The target was a Dabb family protein from Flavobacteriales.

Target sequence: MKKVLLLFAALTVVISCKESTNSAADFDPAFVHSVYIWLKNPDSADDREAFEASMEKFMSGTLYAKTKFLGTPPRATREIVDDTYTYNLIVTFASAEDQDSYQTEKSHLDFIKESNHLWDKIVIYDALGLPSD

Starting minibinder sequence: MTVKEIIRKLSLKEQKEELEKSKAILAKLKIKYGGEYPASQPGSGRPKNFKNEEERKELTKAIDIFLDISEVYEETKAAQ

Backbone model:
């Protein structure tokens, strides 16, 4: 009984240590697709609700996007901070090939069809992750 | 005749060629009508956007055409 208990304790410690190093499930840094979206009517609650509903459907349906984030700008307290956009969408991909496939994925194109009349402008910044340990 | 019916008459190679042409058209229309800006113009003033239903319909139609071609291409490829 003592030897079996010591084995369980050692295994538990190893499992706990491994859980603290899980970074791939939290954020995929390979290819970061950052999108800034300006709505035509950013003060319209109806337009925000429609955009967010369509975006939520897209984000739940995409097969290629790994990490997904949708946010709004906080009030800027420094002039260098641009808070003029309505939404920031960040999605990550395993590769540039996956990002290309994402561009014509049905869920993404359906989002464009449903919501394109709501926005004025989209600006996109793509970045390849720098190597890390 | 529908887009799908036309595309089904083509070989797999020809379907792929039509798919790539449709993808290129869609990419240009997303810039022209979709509010997407080339990276060389970030932070420009208020962009051009749809002024009327006809302009929005051009983008929507290109999306539908691409999706139809893509569906047929995948069906033909799976049957090979």
């Amino acid at each position: 009984m003592k030897k079996v208990l010591l084995l369980f304790a050692a295994l538990t410690v190893v499992i706990s240590c491994k859980e603290s190093t899980n970074s791939a499930a939290d954020f995929d840094p390979a290819f970061v697709h950052s999108v800034y979206i300006w709505l035509k009517n950013p003060d319209s609650a109806d337009d925000r609700e429609a955009f967010e509903a369509s975006m939520e459907k897209f984000m739940s349906g995409t097969l290629y996007a790994k990490t997904k984030f949708l946010g709004t700008p906080p009030r800027a307290t420094r002039e260098i901070v641009d808070d003029t956009y309505t939404y920031n969408l960040i999605v990550t991909f395993a590769s540039a090939e996956d990002q290309d496939s994402y561009q014509t994925e049905k869920s993404h194109l359906d989002f464009i069809k449903e919501s394109n009349h709501l926005w004025d402008k989209i600006v996109i910044y793509d970045a390849l992750g720098l190597p890390s340990d | 005749m529908t887009v799908k019916e036309i595309i089904r008459k083509l070989s797999l190679k020809e379907q792929k060629e039509e798919l790539e042409k449709s993808k290129a058209i869609l990419a240009k229309l997303k810039i022209k009508y979709g509010g997407e800006y080339p990276a060389s113009q970030p932070g420009s003033g208020r962009p051009k956007n749809f002024k009327n239903e006809e302009e929005r319909k051009e983008l929507t139609k290109a999306i539908d055409i691409f999706l139809d071609i893509s569906e047929v291409y995948e069906e033909t490829k799976a049957a090979q």

Every complex described here was modeled, and every binding outcome was predicted from those models rather than measured.

The first design made the substitution S44Y in the binder's loop, where the serine had formed a backbone hydrogen bond with target K121. Predicted binding was essentially unchanged, so the starting design remained the incumbent, the best so far and the basis for the next substitution. The pose shifted and Y44 found no stable partner, while binder R56 gained hydrogen bonds to the backbone of target N116 and W119. These gains may have offset the lost bond.

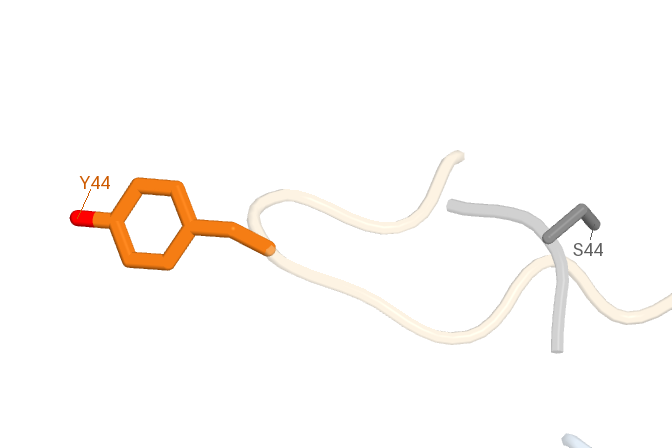
S44Y with the old binder laid onto the new pose, the old side chain in gray and the new in orange; target residues, blue in close-ups, are too distant to appear. Throughout, dashed lines are the polar contacts of just the one model drawn; the discussion ignores those that don't recur across predictions.

Y37F removed the hydroxyl from a loop tyrosine that lay against target K121 and shared a backbone-to-backbone hydrogen bond with target I122. The design was level with the incumbent by the score and was not kept. The binder shifted, leaving F37 without a lasting contact, which suggested that the tyrosine's interactions were dispensable.

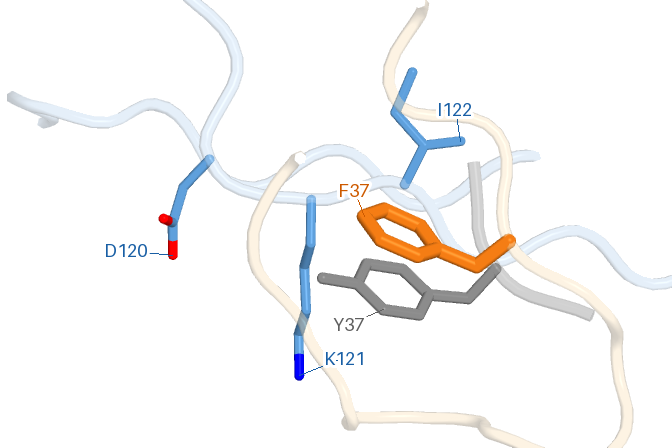
Y37F beside target D120, K121 and I122.

In the binder's second helix, A27M replaced an alanine that had no consistent contact with the target. This design was a better predicted binder and became the incumbent. M27 rested against target Q103 and T104. A side chain larger than alanine may have suited this stretch of target helix, though that did not establish a need for methionine in particular.

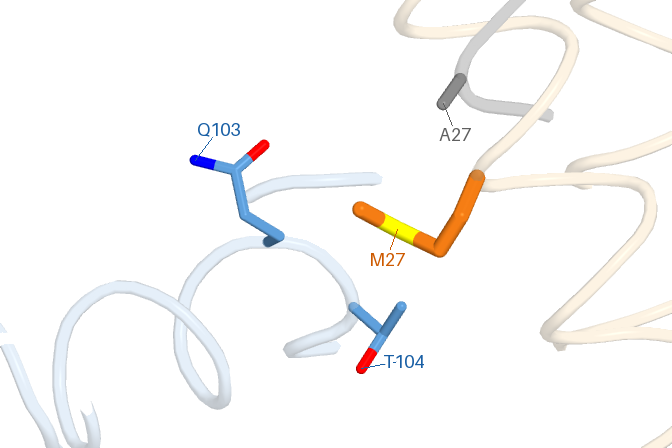
A27M with target Q103 and T104.

G34L put a side chain at the end of the same helix, where the incumbent's glycine made no steady contact. The substitution was expected to enhance affinity and was carried forward. L34 settled against target I112 and W119, and the pose shifted. Binder E36 reached target I124 and binder A39 engaged target A96 and Q99, while binder S44, R46 and K48 lost contacts. Burial of hydrophobic surface probably helped, although the rearranged loop contacts could also have contributed.

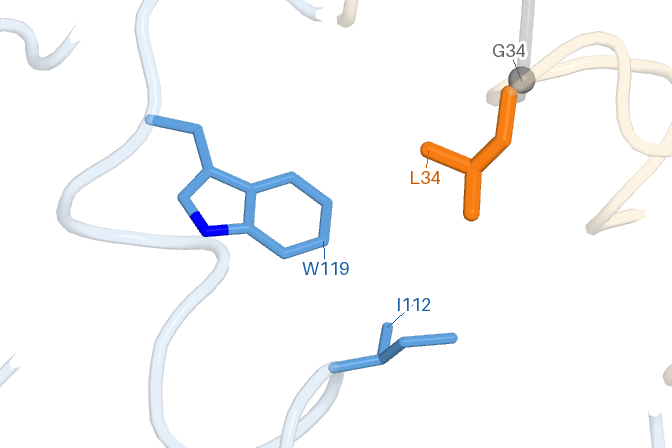
G34L with target I112 and W119.

R56E reversed a charge in the binder's third helix. The arginine had touched target N116 and H117 and hydrogen-bonded to the backbone of N116 and W119, while sitting near the like-charged target K40. The result was inferior by the score. E56 formed a salt bridge with K40 and still touched H117, but binder E53 lost its own bridge to K40 and binder T60 its bond to N116. The new ion pair apparently just replaced an existing one, at a cost in hydrogen bonds.

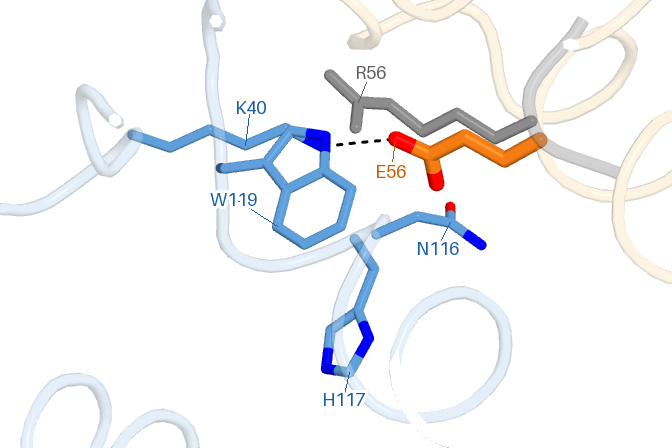
R56E among target K40, N116, H117 and W119.

Back in the loop, E36T shortened and neutralized a glutamate that leaned on target I124. Little change in affinity was expected, and the incumbent stayed. T36 only grazed target Q103 and I124. Binder M27 gained contact with target T104 as binder A39 lost its backbone bond to target Q99, so small gains and losses may have cancelled.

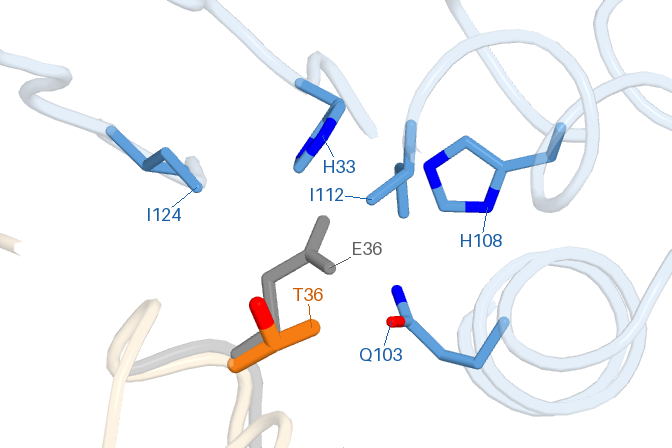
E36T with target H33, Q103, H108, I112 and I124.

E36D shortened the same glutamate beside target I124 but preserved its charge. This design was neither a better nor a poorer predicted binder, and E36 was retained. D36 hydrogen-bonded to target Q103, while binder K30 stopped packing against that residue and binder A39 lost its bond to target Q99. In this incumbent, the position seemed to tolerate several polar side chains.

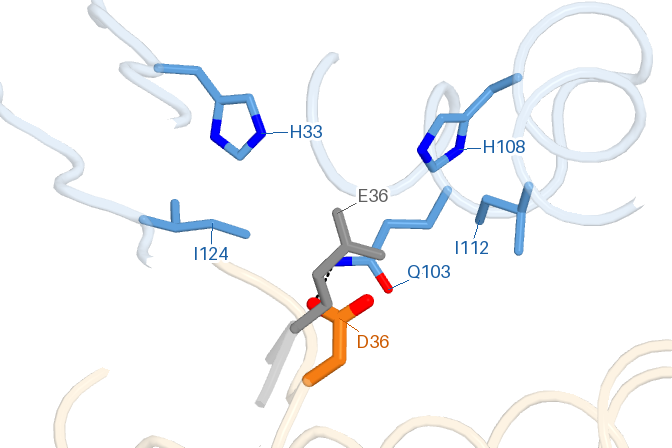
E36D with target H33, Q103, H108, I112 and I124.

T60N exchanged one small polar residue for another in the third helix, where the threonine had contacted target K113 and hydrogen-bonded to target N116. Superior by the score, the design became the incumbent. N60 made the same contacts, so these did not explain the gain. Nearby, binder R56 was no longer close to target K40, which may have eased repulsion, although it also gave up its bonds to the backbone of target N116 and W119.

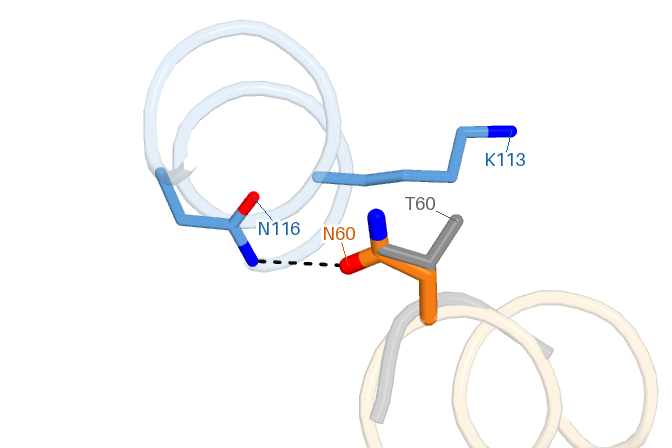
T60N next to target K113 and N116.

S40R placed a long, positive side chain at a loop position whose serine had only brushed target D100. It was expected to reduce affinity and was dropped. R40 found no regular partner, binder E36 lost contacts with target Q103 and H108, and binder A39 came away from target A96. The arginine probably disturbed the seating of the neighboring loop residues.

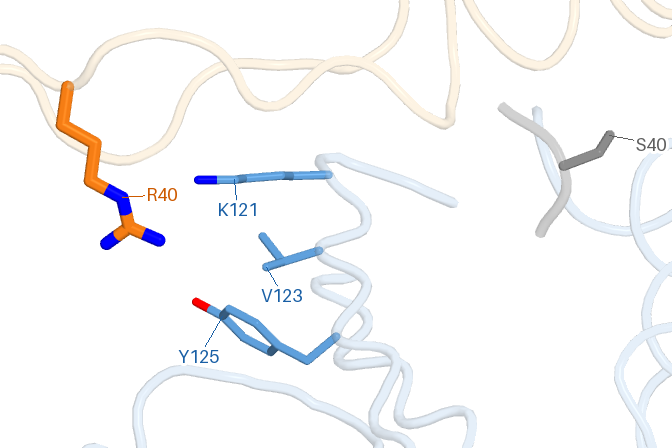
S40R with the old binder laid onto the new pose, alongside target K121, V123 and Y125.

In the third helix, I63S replaced an isoleucine nestled among target L109, I112 and K113. The design was a far poorer predicted binder. S63 scarcely reached L109, and the losses spread, with binder L34 leaving I112 and binder E36 leaving target Q103 and H108. Serine was likely too small and polar to cover this hydrophobic patch, and new contacts from binder N49 did not compensate.

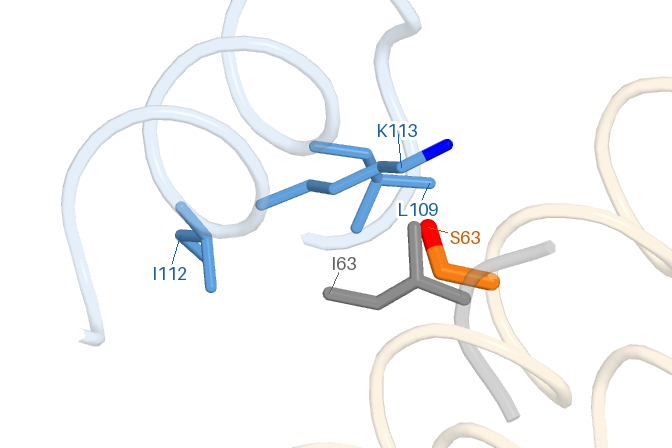
I63S facing target L109, I112 and K113.

M27T revisited the second helix, where the methionine now lay against target Q103. The two designs were comparable by the score, so M27 stayed. T27 had no persistent contact, and binder L34 lost touch with target I122. Methionine's packing therefore seemed unnecessary in this incumbent, and the contacts did not explain why threonine could match it when alanine earlier had not.

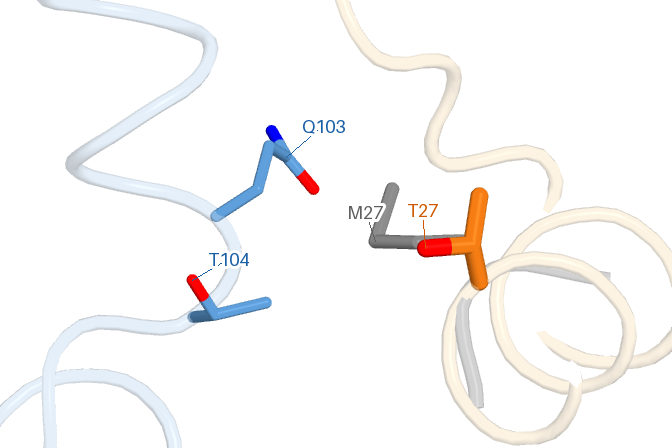
M27T with target Q103 and T104.

L34M substituted a flexible, unbranched side chain for the leucine that touched target I112, W119 and I122. A poorer predicted binder resulted, and leucine was kept. M34 held on to I112 and W119 but missed I122, and binder R56 again approached the positive target K40. Hydrophobicity alone was apparently insufficient, and leucine's branched shape may have filled the site more closely.

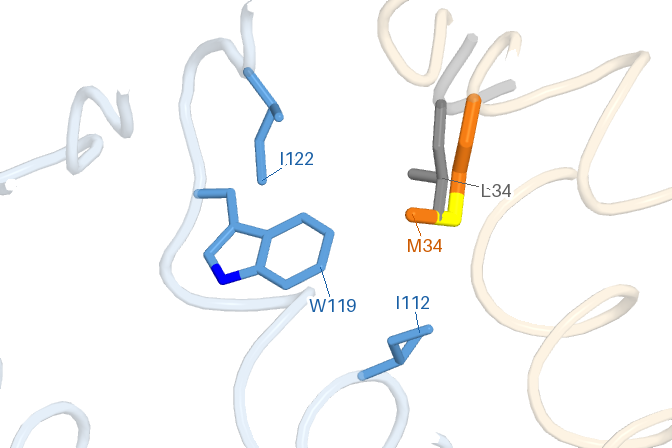
L34M against target I112, W119 and I122.

R56D introduced a short acidic residue where the arginine rested on target N116 and H117. This was expected to reduce affinity greatly. D56 retained only the contact with N116, while binder L34, P47 and K48 lost interactions with the target strand at I122 and V123. Both acids tried here had fared badly, suggesting that arginine's reach or charge helped to position this part of the binder.

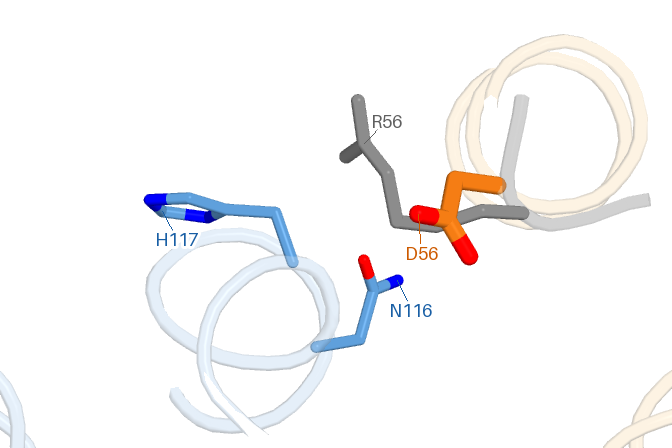
R56D with target N116 and H117.

P38I replaced a loop proline that lightly touched target Q99, D100 and Q103. By the score, the design was inferior to the incumbent. I38 merely skimmed Q99, binder E36 lost its hold on target Q103 and H108, and binder A39 lost its backbone bond to Q99. Because proline restricts the backbone, it may have mattered mainly by holding its neighbors in place.

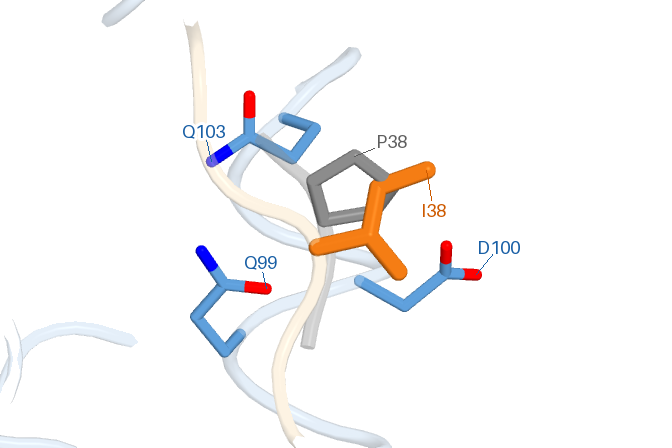
P38I near target Q99, D100 and Q103.

One residue along, A39L enlarged an alanine that sat against target F31 and A96 and hydrogen-bonded through its backbone to target Q99 and D100. The design was a poorer predicted binder and was set aside. L39 preserved these contacts except the bond to Q99, but binder E36 parted from target Q103 and H108. The extra bulk probably displaced the loop without adding new partners.

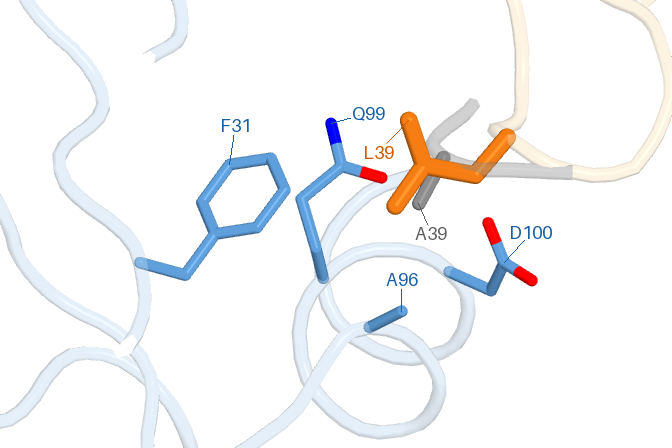
A39L with target F31, A96, Q99 and D100.

R46E reversed the charge of a loop arginine that by now made only glancing contact with target I122. The design was far superior by the score and took over as the incumbent. E46 itself still hardly touched I122, but binder E36 gained a hydrogen bond to target H33, and the backbone of binder Y37 gained one to target Q103. The benefit was probably indirect, perhaps through a more favorable loop conformation, since the residue's own contacts could not account for it.

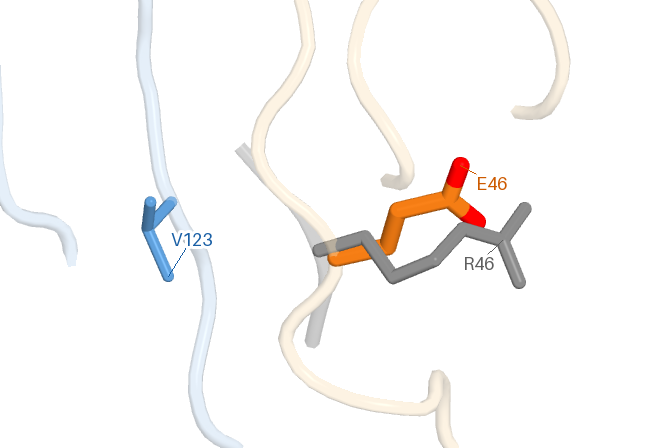
R46E near target V123.

E36M put a hydrophobic residue in place of the glutamate, which now hydrogen-bonded to target H33 and H108 and lay against H33, Q103 and I124. The substitution was expected to reduce affinity and was not adopted. M36 contacted target I112 and W119 instead, while binder L34 lost I112 and binder Y37 lost a backbone bond to target Q99. Unlike the polar replacements tolerated earlier, methionine seemed to compete for the leucine's hydrophobic site.

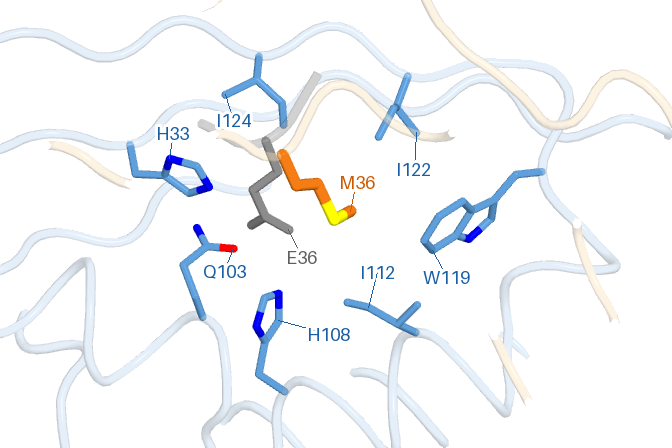
E36M among target H33, Q103, H108, I112, W119, I122 and I124.

N60F brought an aromatic ring to the third helix, where the asparagine touched target K113 and hydrogen-bonded to target N116. It gave a much poorer predicted binder. F60 packed against target I112 and K113 but lacked the bond to N116, while binder L34 lost I112 and binder K30 lost contacts with target Q103. The ring likely crowded a position better suited to a small polar residue such as asparagine or threonine.

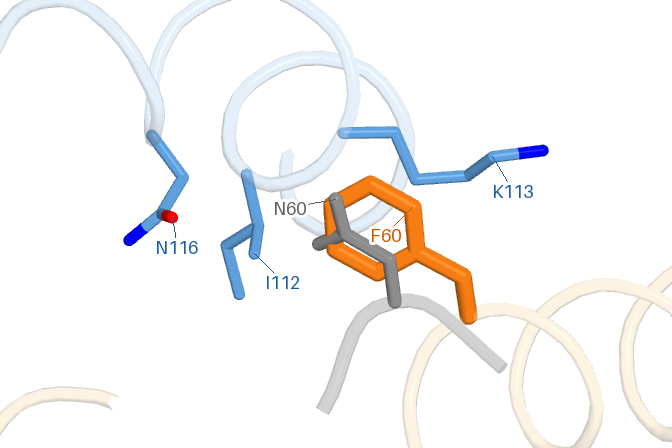
N60F with target I112, K113 and N116.

P42K changed a loop proline that had no sustained contact with the target. The design was markedly inferior by the score, and the proline stayed. K42 had no partner either, yet binder E36 lost its hydrogen bonds to target H33 and H108, and binder Y37 its backbone bond to target Q99. Added flexibility or positive charge may have altered the shape of the loop that presented those residues.

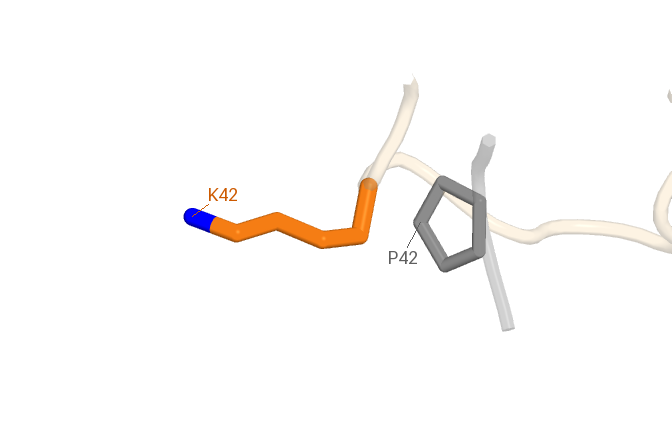
P42K with the old binder laid onto the new pose and no target residue near enough to be drawn.

The best design overall was the one produced by R46E, which also carried A27M, G34L and T60N. It was a far better predicted binder than the starting design, and its interface was modeled with confidence.

Final sequence: MTVKEIIRKLSLKEQKEELEKSKAILMKLKIKYLGEYPASQPGSGEPKNFKNEEERKELNKAIDIFLDISEVYEETKAAQ

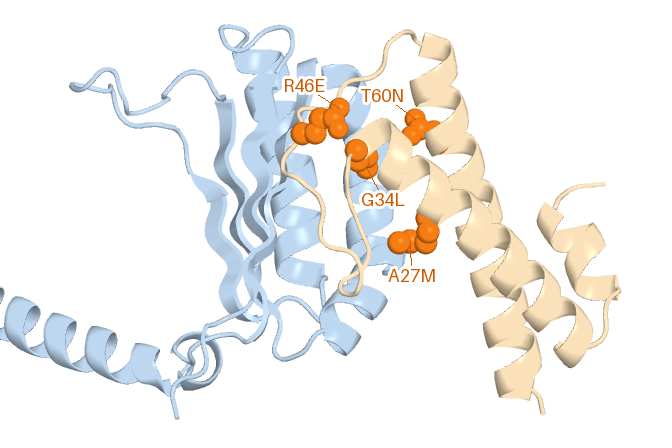
The whole final complex, with the target in pale blue, the binder in pale orange and the side chains that differ from the start as orange spheres.

Taken together, the predictions favored a binder that covered the target's hydrophobic surface with branched aliphatic side chains: I63 on target L109, I112 and K113, and L34 on target I112, W119 and I122. Binder L26, F66 and L67 also lay against target L109, and binder D64 formed a salt bridge with target K113, but these positions were never varied. Around that patch, the models preferred a small polar residue at binder position 60, best asparagine, for target N116, and arginine at 56 beside target N116 and H117. Position 36 suited a polar side chain, with glutamate reaching target H33 and H108, while at 27 methionine surpassed alanine and threonine served about as well as methionine.

In the binder's loop, the predictions favored prolines at 38 and 42, small residues at 39 and 40, and glutamate over arginine at 46, even though most of these had little contact with the target. They argued against shrinking I63 to serine, placing a bulky ring at 60 or an acid at 56, using methionine at 34 or 36, and adding long, positive side chains at 40 or 42.